Residue replacements in a minibinder against a DUF1330 domain-containing protein

The target is a DUF1330 domain-containing protein from Flavobacteriaceae.

Target sequence: MGSNTKETDRQFILKHLEAKSHTEINTEQLRAFSLLPMDKPVVMLNLLKFKETVIETGLTGAESYKNYMKAAMPYFQKANAEILYMGKPQRTLIGPENETLWDKILLIKYNTVADFLGMVKAEGYPSHLRDQALLDSRLIQCD

Starting binder sequence: MSERFRELLLELYEKLIRNNFEEEGEEVSDEEVAELAEESFRWFYGMFAWVFDDEDEVEEYIKKL

In silico complex, binder last:
């Protein structure tokens, strides 16, 4: 048989599993990031897609993300975070038709790699509130 | 955003700075806090305006800091 229906179904399933949500830090990339000079300035691009409803809270993802930001504010300040840009994507002019219209973009500068790492590793940093709010996300080192 | 709302957000930011110094066991003058806030507040303003709905919410948050 030139085309196996089971194999075609398997490839379809695997492809959809590969499109799964991403809200947690990639361990391999974090390891590579941690090898950078600790005093290097860092710019992070956040692409955020909010859940419609967060089961744990009964709130929308956007409302829950705002609650995360309120809880994280002291950590952001301590890490010398600077919000260079914040906005809501409106339209994709070049790209796959339905790939991502992200709900929110944040471009954040930290004075140093050490500041960013200190923030995300801090006891009490509310990473679980961030993860709860998001259907999908990207955290991309831009500089 | 009203001038009062902006003033409350600046007060919030100054308290975050002051609390950070206290956590480190360090002293800081009111003048030093004001200078640090003036240099960096603009980078937080958009986020504050997005996450807080009104002046009352900011006031309540400040009390809990």
């Amino acid at each position: 048989m030139g085309s196996n229906t089971k194999e075609t179904d398997r490839q379809f399933i695997l492809k959809h599993l590969e499109a799964k949500s991403h809200t947690e830090i990639n361990t391999e990339q974090l390891r590579a990031f941690s090898l950078l000079p600790m005093d290097k300035p860092v710019v992070m691009l956040n692409l955020l897609k909010f859940k419609e409803t967060v089961i744990e809270t009964g709130l929308t993802g956007a409302e829950s993300y705002k609650n995360y930001m309120k809880a994280a504010m002291p950590y952001f300040q301590k890490a010398n975070a600077e919000i260079l840009y914040m906005g809501k994507p409106q339209r994709t002019l070049i790209g796959p038709e339905n790939e991502t219209l992200w709900d929110k973009i944040l471009l954040i500068k930290y004075n140093t790699v050490a500041d960013f790492l200190g923030m995300v590793k801090a006891e009490g940093y509310p990473s679980h509130l961030r993860d709860q709010a998001l259907l999908d996300s990207r955290l991309i080192q831009c500089d | 955003m009203s001038e009062r709302f902006r003033e409350l957000l600046l007060e919030l930011y100054e308290k975050l700075i002051r609390n950070n110094f206290e956590e480190e066991g360090e002293e800081v003058s009111d003048e030093e806090v004001a200078e640090l806030a003036e240099e960096s507040f603009r980078w937080f303003y958009g986020m504050f305006a997005w996450v807080f709905d009104d002046e009352d919410e900011v006031e309540e948050y400040i009390k809990k800091l």

All structures and binding effects described here are computed predictions, not measurements.

Round 1. Carrying V51D, the binder is probably much weaker than the starting design, which is the current lead. Binder V51, in helix 2, rests against target K66, M69, K70 and M73, whereas the variant has no reliable placement on the target. Despite the nearby lysines, burying a carboxylate against methionines is likely to be costly.

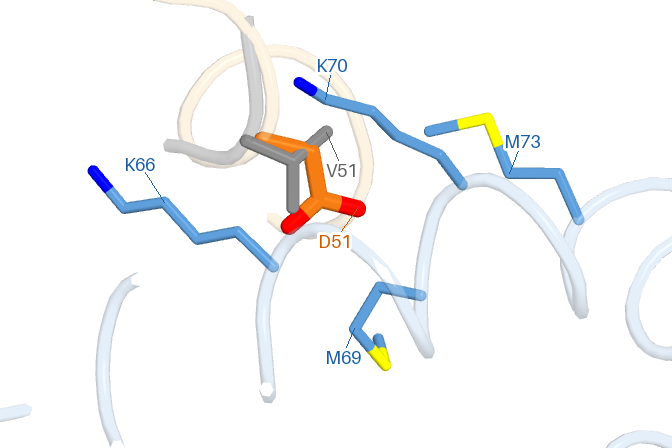
V51D overlaid on the earlier pose near target K66, M69, K70 and M73, with the old side chain gray, the new one orange and target residues blue. Here and below, any dashes link polar atoms that lie close in one sampled model; the discussion ignores those that don't recur across predictions.

Round 2. Compared with the current lead, the binder carrying V51Y shows a large predicted loss of affinity. Again no dependable complex emerges. Together with round 1, this suggests that the site needs a compact, nonpolar side chain and has no room for an aromatic ring.

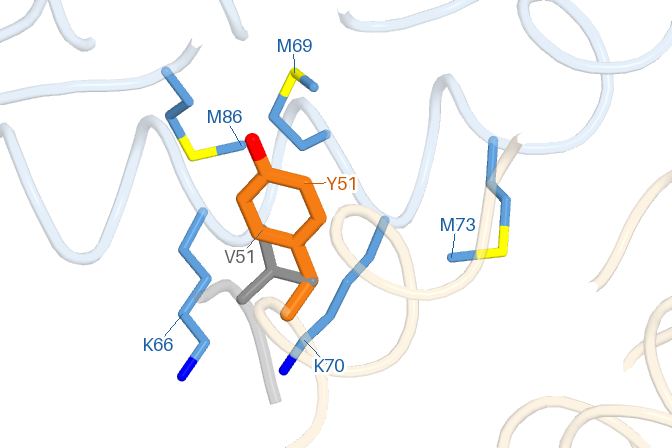
V51Y with target K66, M69, K70, M73 and M86.

Round 3. Following Y61F, predicted binding is reduced. In binder helix 3, Y61 lies against target K70 and M73 and hydrogen-bonds to the K70 backbone. Phenylalanine keeps the packing but lacks the hydroxyl, which probably accounts for the loss. The backbone hydrogen bond from binder W43 to target I83 also disappears, as does the contact of binder M47 with target M73.

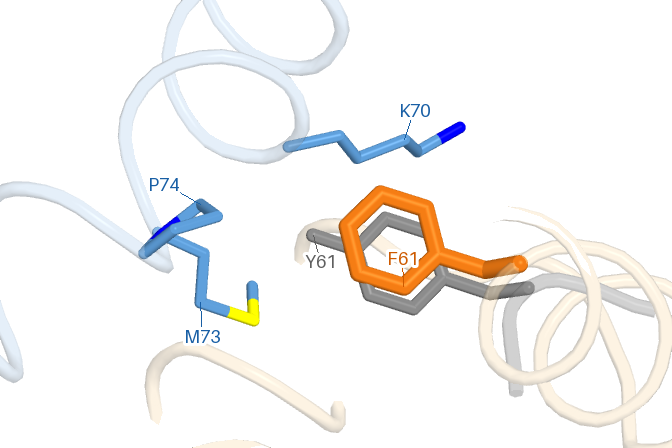
Y61F with target K70, M73 and P74.

Round 4. With W50F, the binder is probably weaker than the current lead. W50, in helix 2, sits among target F50, Y65, K66, M86 and K104 and makes a backbone hydrogen bond with K66. The smaller ring touches target M69 but loses that bond and the contact with target F50, so it appears to fill the site less well. A new salt bridge between binder D53 and target K66 does not offset this.

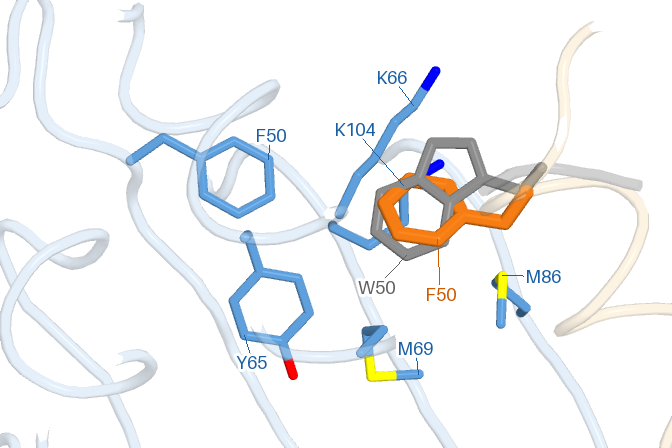
W50F with target F50, Y65, K66, M69, M86 and K104.

Round 5. Relative to the current lead, G46A+W50K+V51T gives a large predicted drop in affinity, and the binder's position becomes uncertain. G46 only grazes target M86, but the other replacements put a charge and a hydroxyl where W50 and V51 supply nonpolar packing. That is a plausible cause, although the individual effects cannot be separated.

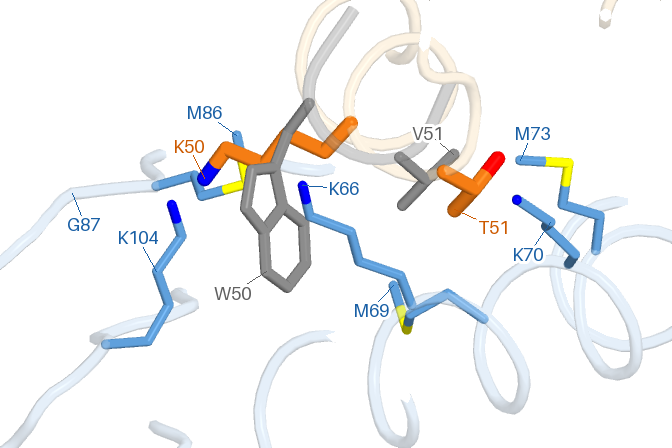
W50K and V51T overlaid on the earlier pose near target K66, M69, K70, M73, M86 and K104.

Round 6. Following F44L, modelled binding is enhanced, and the variant becomes the current lead. F44, in helix 2, packs against target F76 and A81, while leucine only brushes A81, E82 and I83. Elsewhere, binder S40 gains a hydrogen bond to target E82, and target M73 exchanges its contact with binder M47 for one with binder L16. The smaller side chain may let the helices settle more favorably.

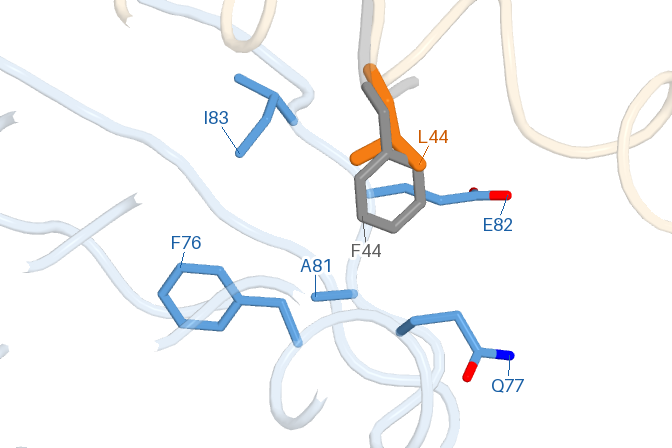
F44L with target F76, Q77, A81, E82 and I83.

Round 7. Carrying W43K, the binder probably binds about as well as the current lead, which is retained. Lysine at this helix 2 position gives up the tryptophan's contact with target L84, but still lies against E82 and keeps the backbone-to-backbone hydrogen bond with I83. That bond needs no particular side chain, which may explain the tolerance. Binder N20 and S40 gain hydrogen bonds to target Q77, while S40 loses its bond to target E82.

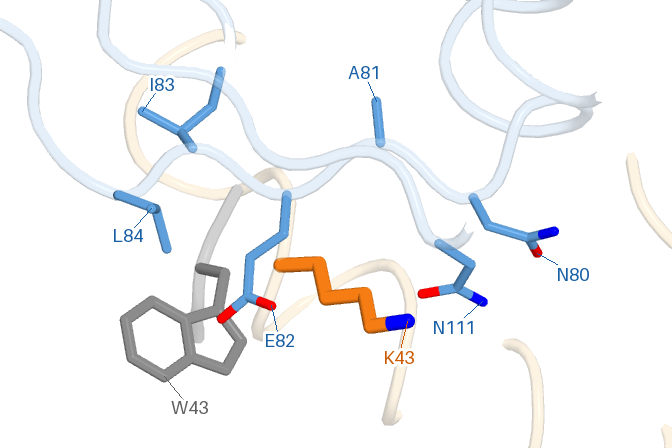
W43K with target N80, A81, E82, I83, L84 and N111.

Round 8. In comparison to the current lead, the binder carrying I17A shows a large loss of computed affinity. I17, in helix 1, packs against target Q77, which alanine scarcely reaches. Binder S40 also loses target E82, and binder W43 loses target L84, though other contacts form. So large an effect suggests that isoleucine may also support the arrangement of the binder's helices.

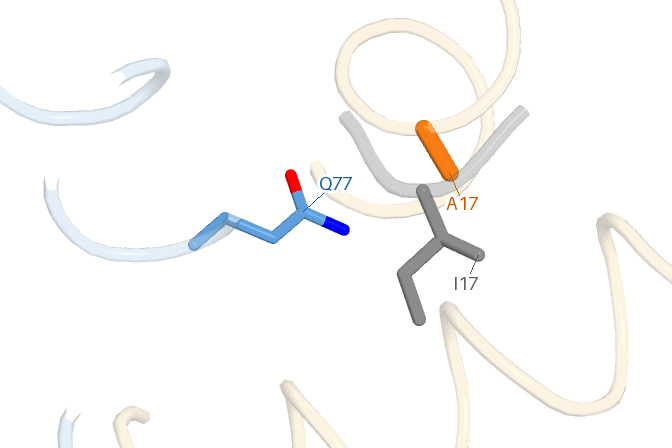
I17A with target Q77.

Round 9. Following E57L, predicted binding is greatly reduced. E57, in helix 3, forms a salt bridge with target K70. Leucine cannot pair with that charge, and no well-defined complex is obtained, which suggests that the bridge helps hold the binder in place.

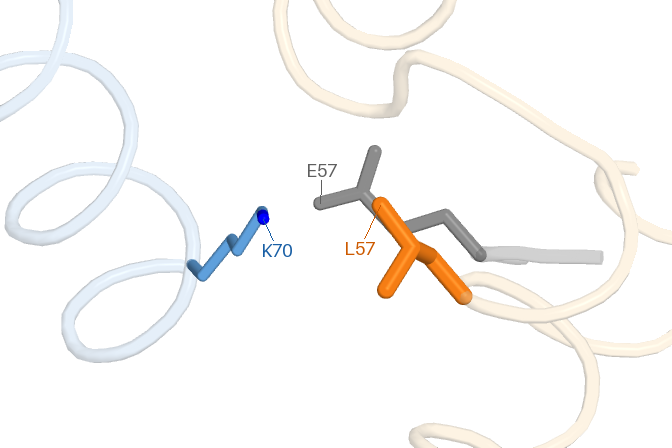
E57L with target K70.

Round 10. With G46M+F52W+E57W, the binder is probably far weaker than the current lead, and it adopts no trustworthy pose. The replacements add bulk beside target M86, enlarge the loop residue that lies on target K70 and M73, and remove the salt bridge to K70. Losing the acid may suffice, given round 9, but crowding could contribute.

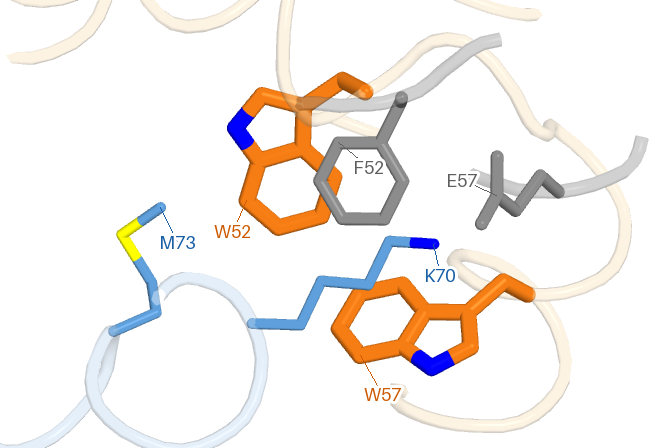
F52W and E57W with target K70 and M73.

Round 11. Against the current lead, the binder carrying E57D shows a predicted gain in affinity, and the replacement is carried forward. Aspartate preserves the salt bridge with target K70, so the contacts alone do not explain the gain. Its shorter side chain may lose less freedom on pairing with the lysine.

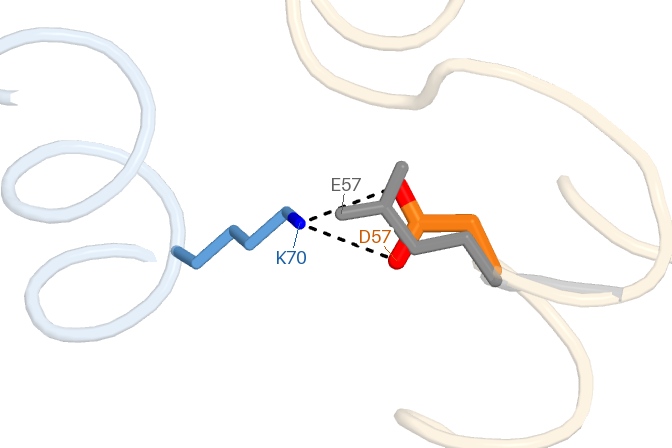
E57D with target K70.

Round 12. Following L16I, computed binding is reduced. Both side chains pack from helix 1 against target M73, P74 and Q77. The variant even adds hydrogen bonds from binder N20 to target Q77 and the P74 backbone, and a salt bridge from binder E24 to target K78. These contacts leave the decline unexplained.

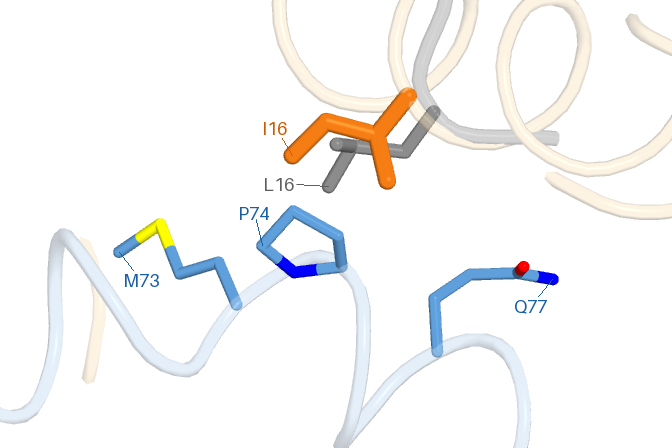
L16I with target M73, P74 and Q77.

Round 13. Carrying L16K+E39R+D57Q, the binder is probably much weaker than the current lead and cannot be placed with confidence. L16K puts a charge against target M73 and P74, E39R reverses a charge at the fringe of target E82, and D57Q removes the acidic partner of target K70. The first and last look the most damaging chemically, but none is tested alone.

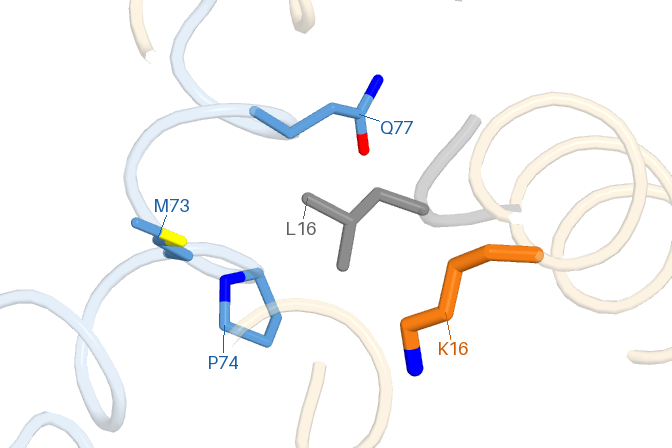
L16K overlaid on the earlier pose near target M73, P74 and Q77.

Round 14. Compared with the current lead, the binder carrying Y13F+W43K+F48V shows a large predicted gain in affinity and takes its place. In helix 1, F13 keeps the tyrosine's contact with target Q77 and also reaches M73. In helix 2, V48 still touches target M73, and K43 keeps the backbone bond to target I83. The surrounding shifts, including hydrogen bonds from binder N20 and S40 to target Q77, repeat those seen with W43K alone, which was neutral in round 7. The gain may therefore involve repacking around target M73, but it cannot be assigned to one replacement.

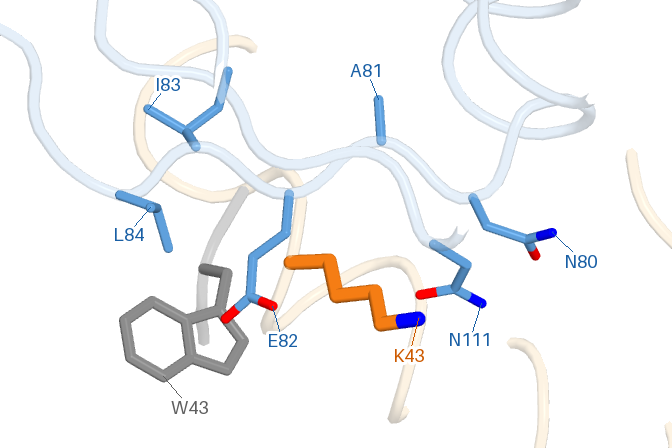
W43K with target N80, A81, E82, I83, L84 and N111.

Round 15. Following V48P, predicted binding is sharply reduced. Proline still touches target M73, so a lost contact is not the explanation. It lacks the amide hydrogen needed for helical hydrogen bonding and probably distorts helix 2 next to binder M47, W50 and V51.

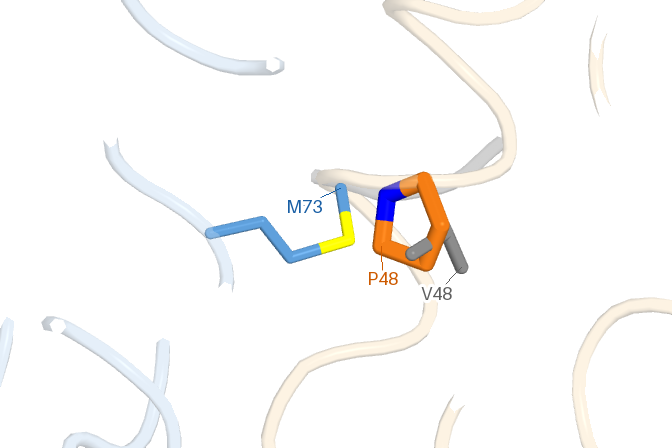
V48P with target M73.

Round 16. With K43E, the binder's predicted strength is little different from that of the current lead, which keeps K43. Glutamate brings a like charge close to target E82, yet packing against that residue and the backbone bond to target I83 persist. The tolerance of tryptophan, lysine and glutamate suggests that this position acts mainly through its main chain.

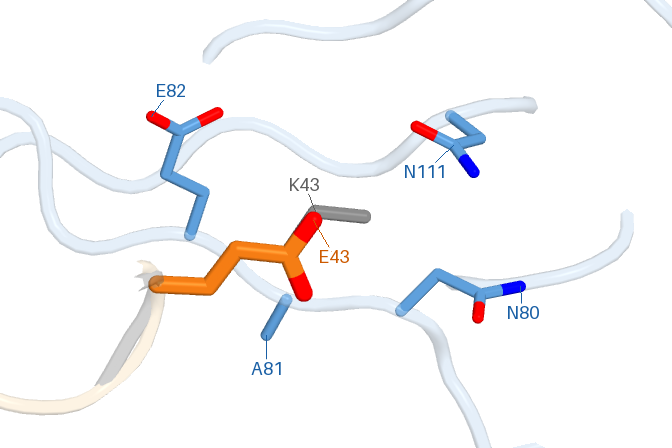
K43E with target N80, A81, E82 and N111.

Round 17. Relative to the current lead, F13N+N20T+D57W brings a large loss of modelled affinity. Binder N13 hydrogen-bonds to target Q77 but no longer packs on M73. Binder T20 loses the asparagine's bond to Q77 and only skims target P74 and K78, while binder W57 lies against target K70 without a salt bridge. New bridges from binder E24 to target K78 and from binder D53 to target K66 do not compensate, and any of the replacements could contribute to the loss.

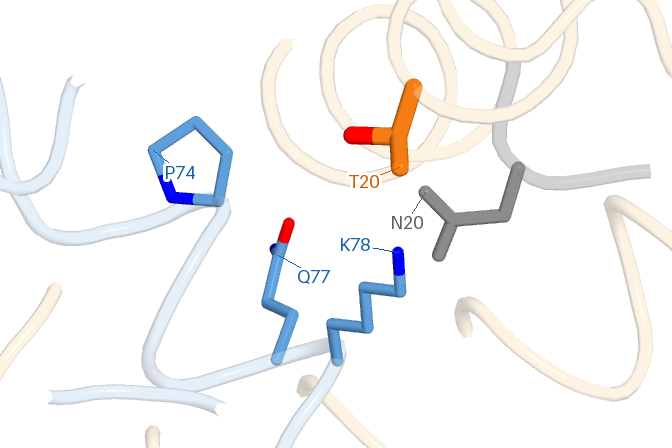
N20T with target P74, Q77 and K78.

Round 18. Following L16I, predicted binding is essentially unaltered, and the current lead keeps L16. Isoleucine retains target P74 and Q77 and adds M73, while binder F13 loses Q77. Binder E24 replaces E23 as the partner of target K78. These exchanges may cancel, and the contrast with round 12 suggests that the effect of L16I depends on the surrounding residues.

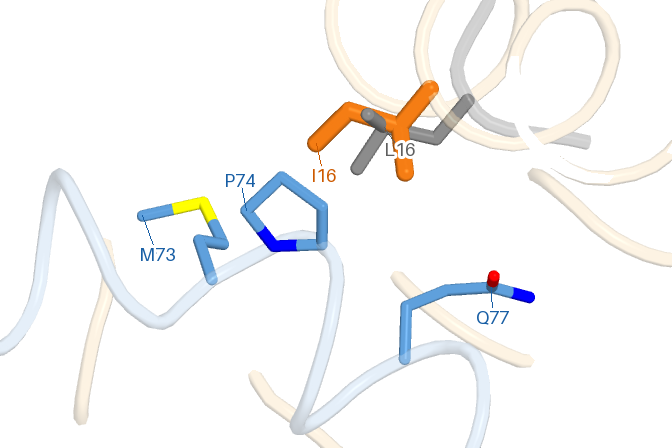
L16I with target M73, P74 and Q77.

The best design overall is that of round 14, which carries Y13F+W43K+F44L+F48V+E57D. It is predicted to bind far better than the starting design, with a confidently modelled interface.

Final binder sequence: MSERFRELLLELFEKLIRNNFEEEGEEVSDEEVAELAEESFRKLYGMVAWVFDDEDDVEEYIKKL

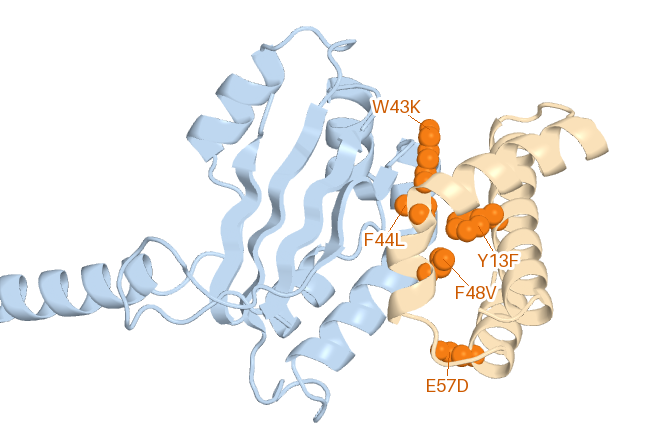
The whole final complex, with the target pale blue, the binder pale orange and side chains that differ from the start shown as orange spheres.

The predictions favor a binder that covers the target's helical surface from Y65 to K78 and the neighboring strand residues. In helix 2, they favor tryptophan at binder position 50, reaching target F50, Y65, M86 and K104, and a compact nonpolar valine at 51. Binder M47, never varied, covers target M69, M73, F76 and I83. Leucine is preferred to phenylalanine at 44, while position 43 accepts varied side chains, each keeping the backbone bond to target I83.

Target M73 is surrounded by nonpolar binder residues, including L12, F13, V48 and F52, although F13 and V48 are favored only as part of a combination. Target K70 is best served by an acid at binder position 57, preferably aspartate, and by tyrosine at 61, which bonds to its backbone. Binder L16 covers target P74 and Q77, and I17 is favored over alanine. At the polar rim, binder N20 and S40 hydrogen-bond to target Q77, and binder E23 and R42 pair with target K78 and E82, though none of these is tested singly.

The predictions disfavor charge or bulk at binder position 51, a smaller ring at 50, proline at 48, and loss of either the acid at 57 or the hydroxyl at 61. Additional polar contacts at the rim do not by themselves ensure better predicted binding.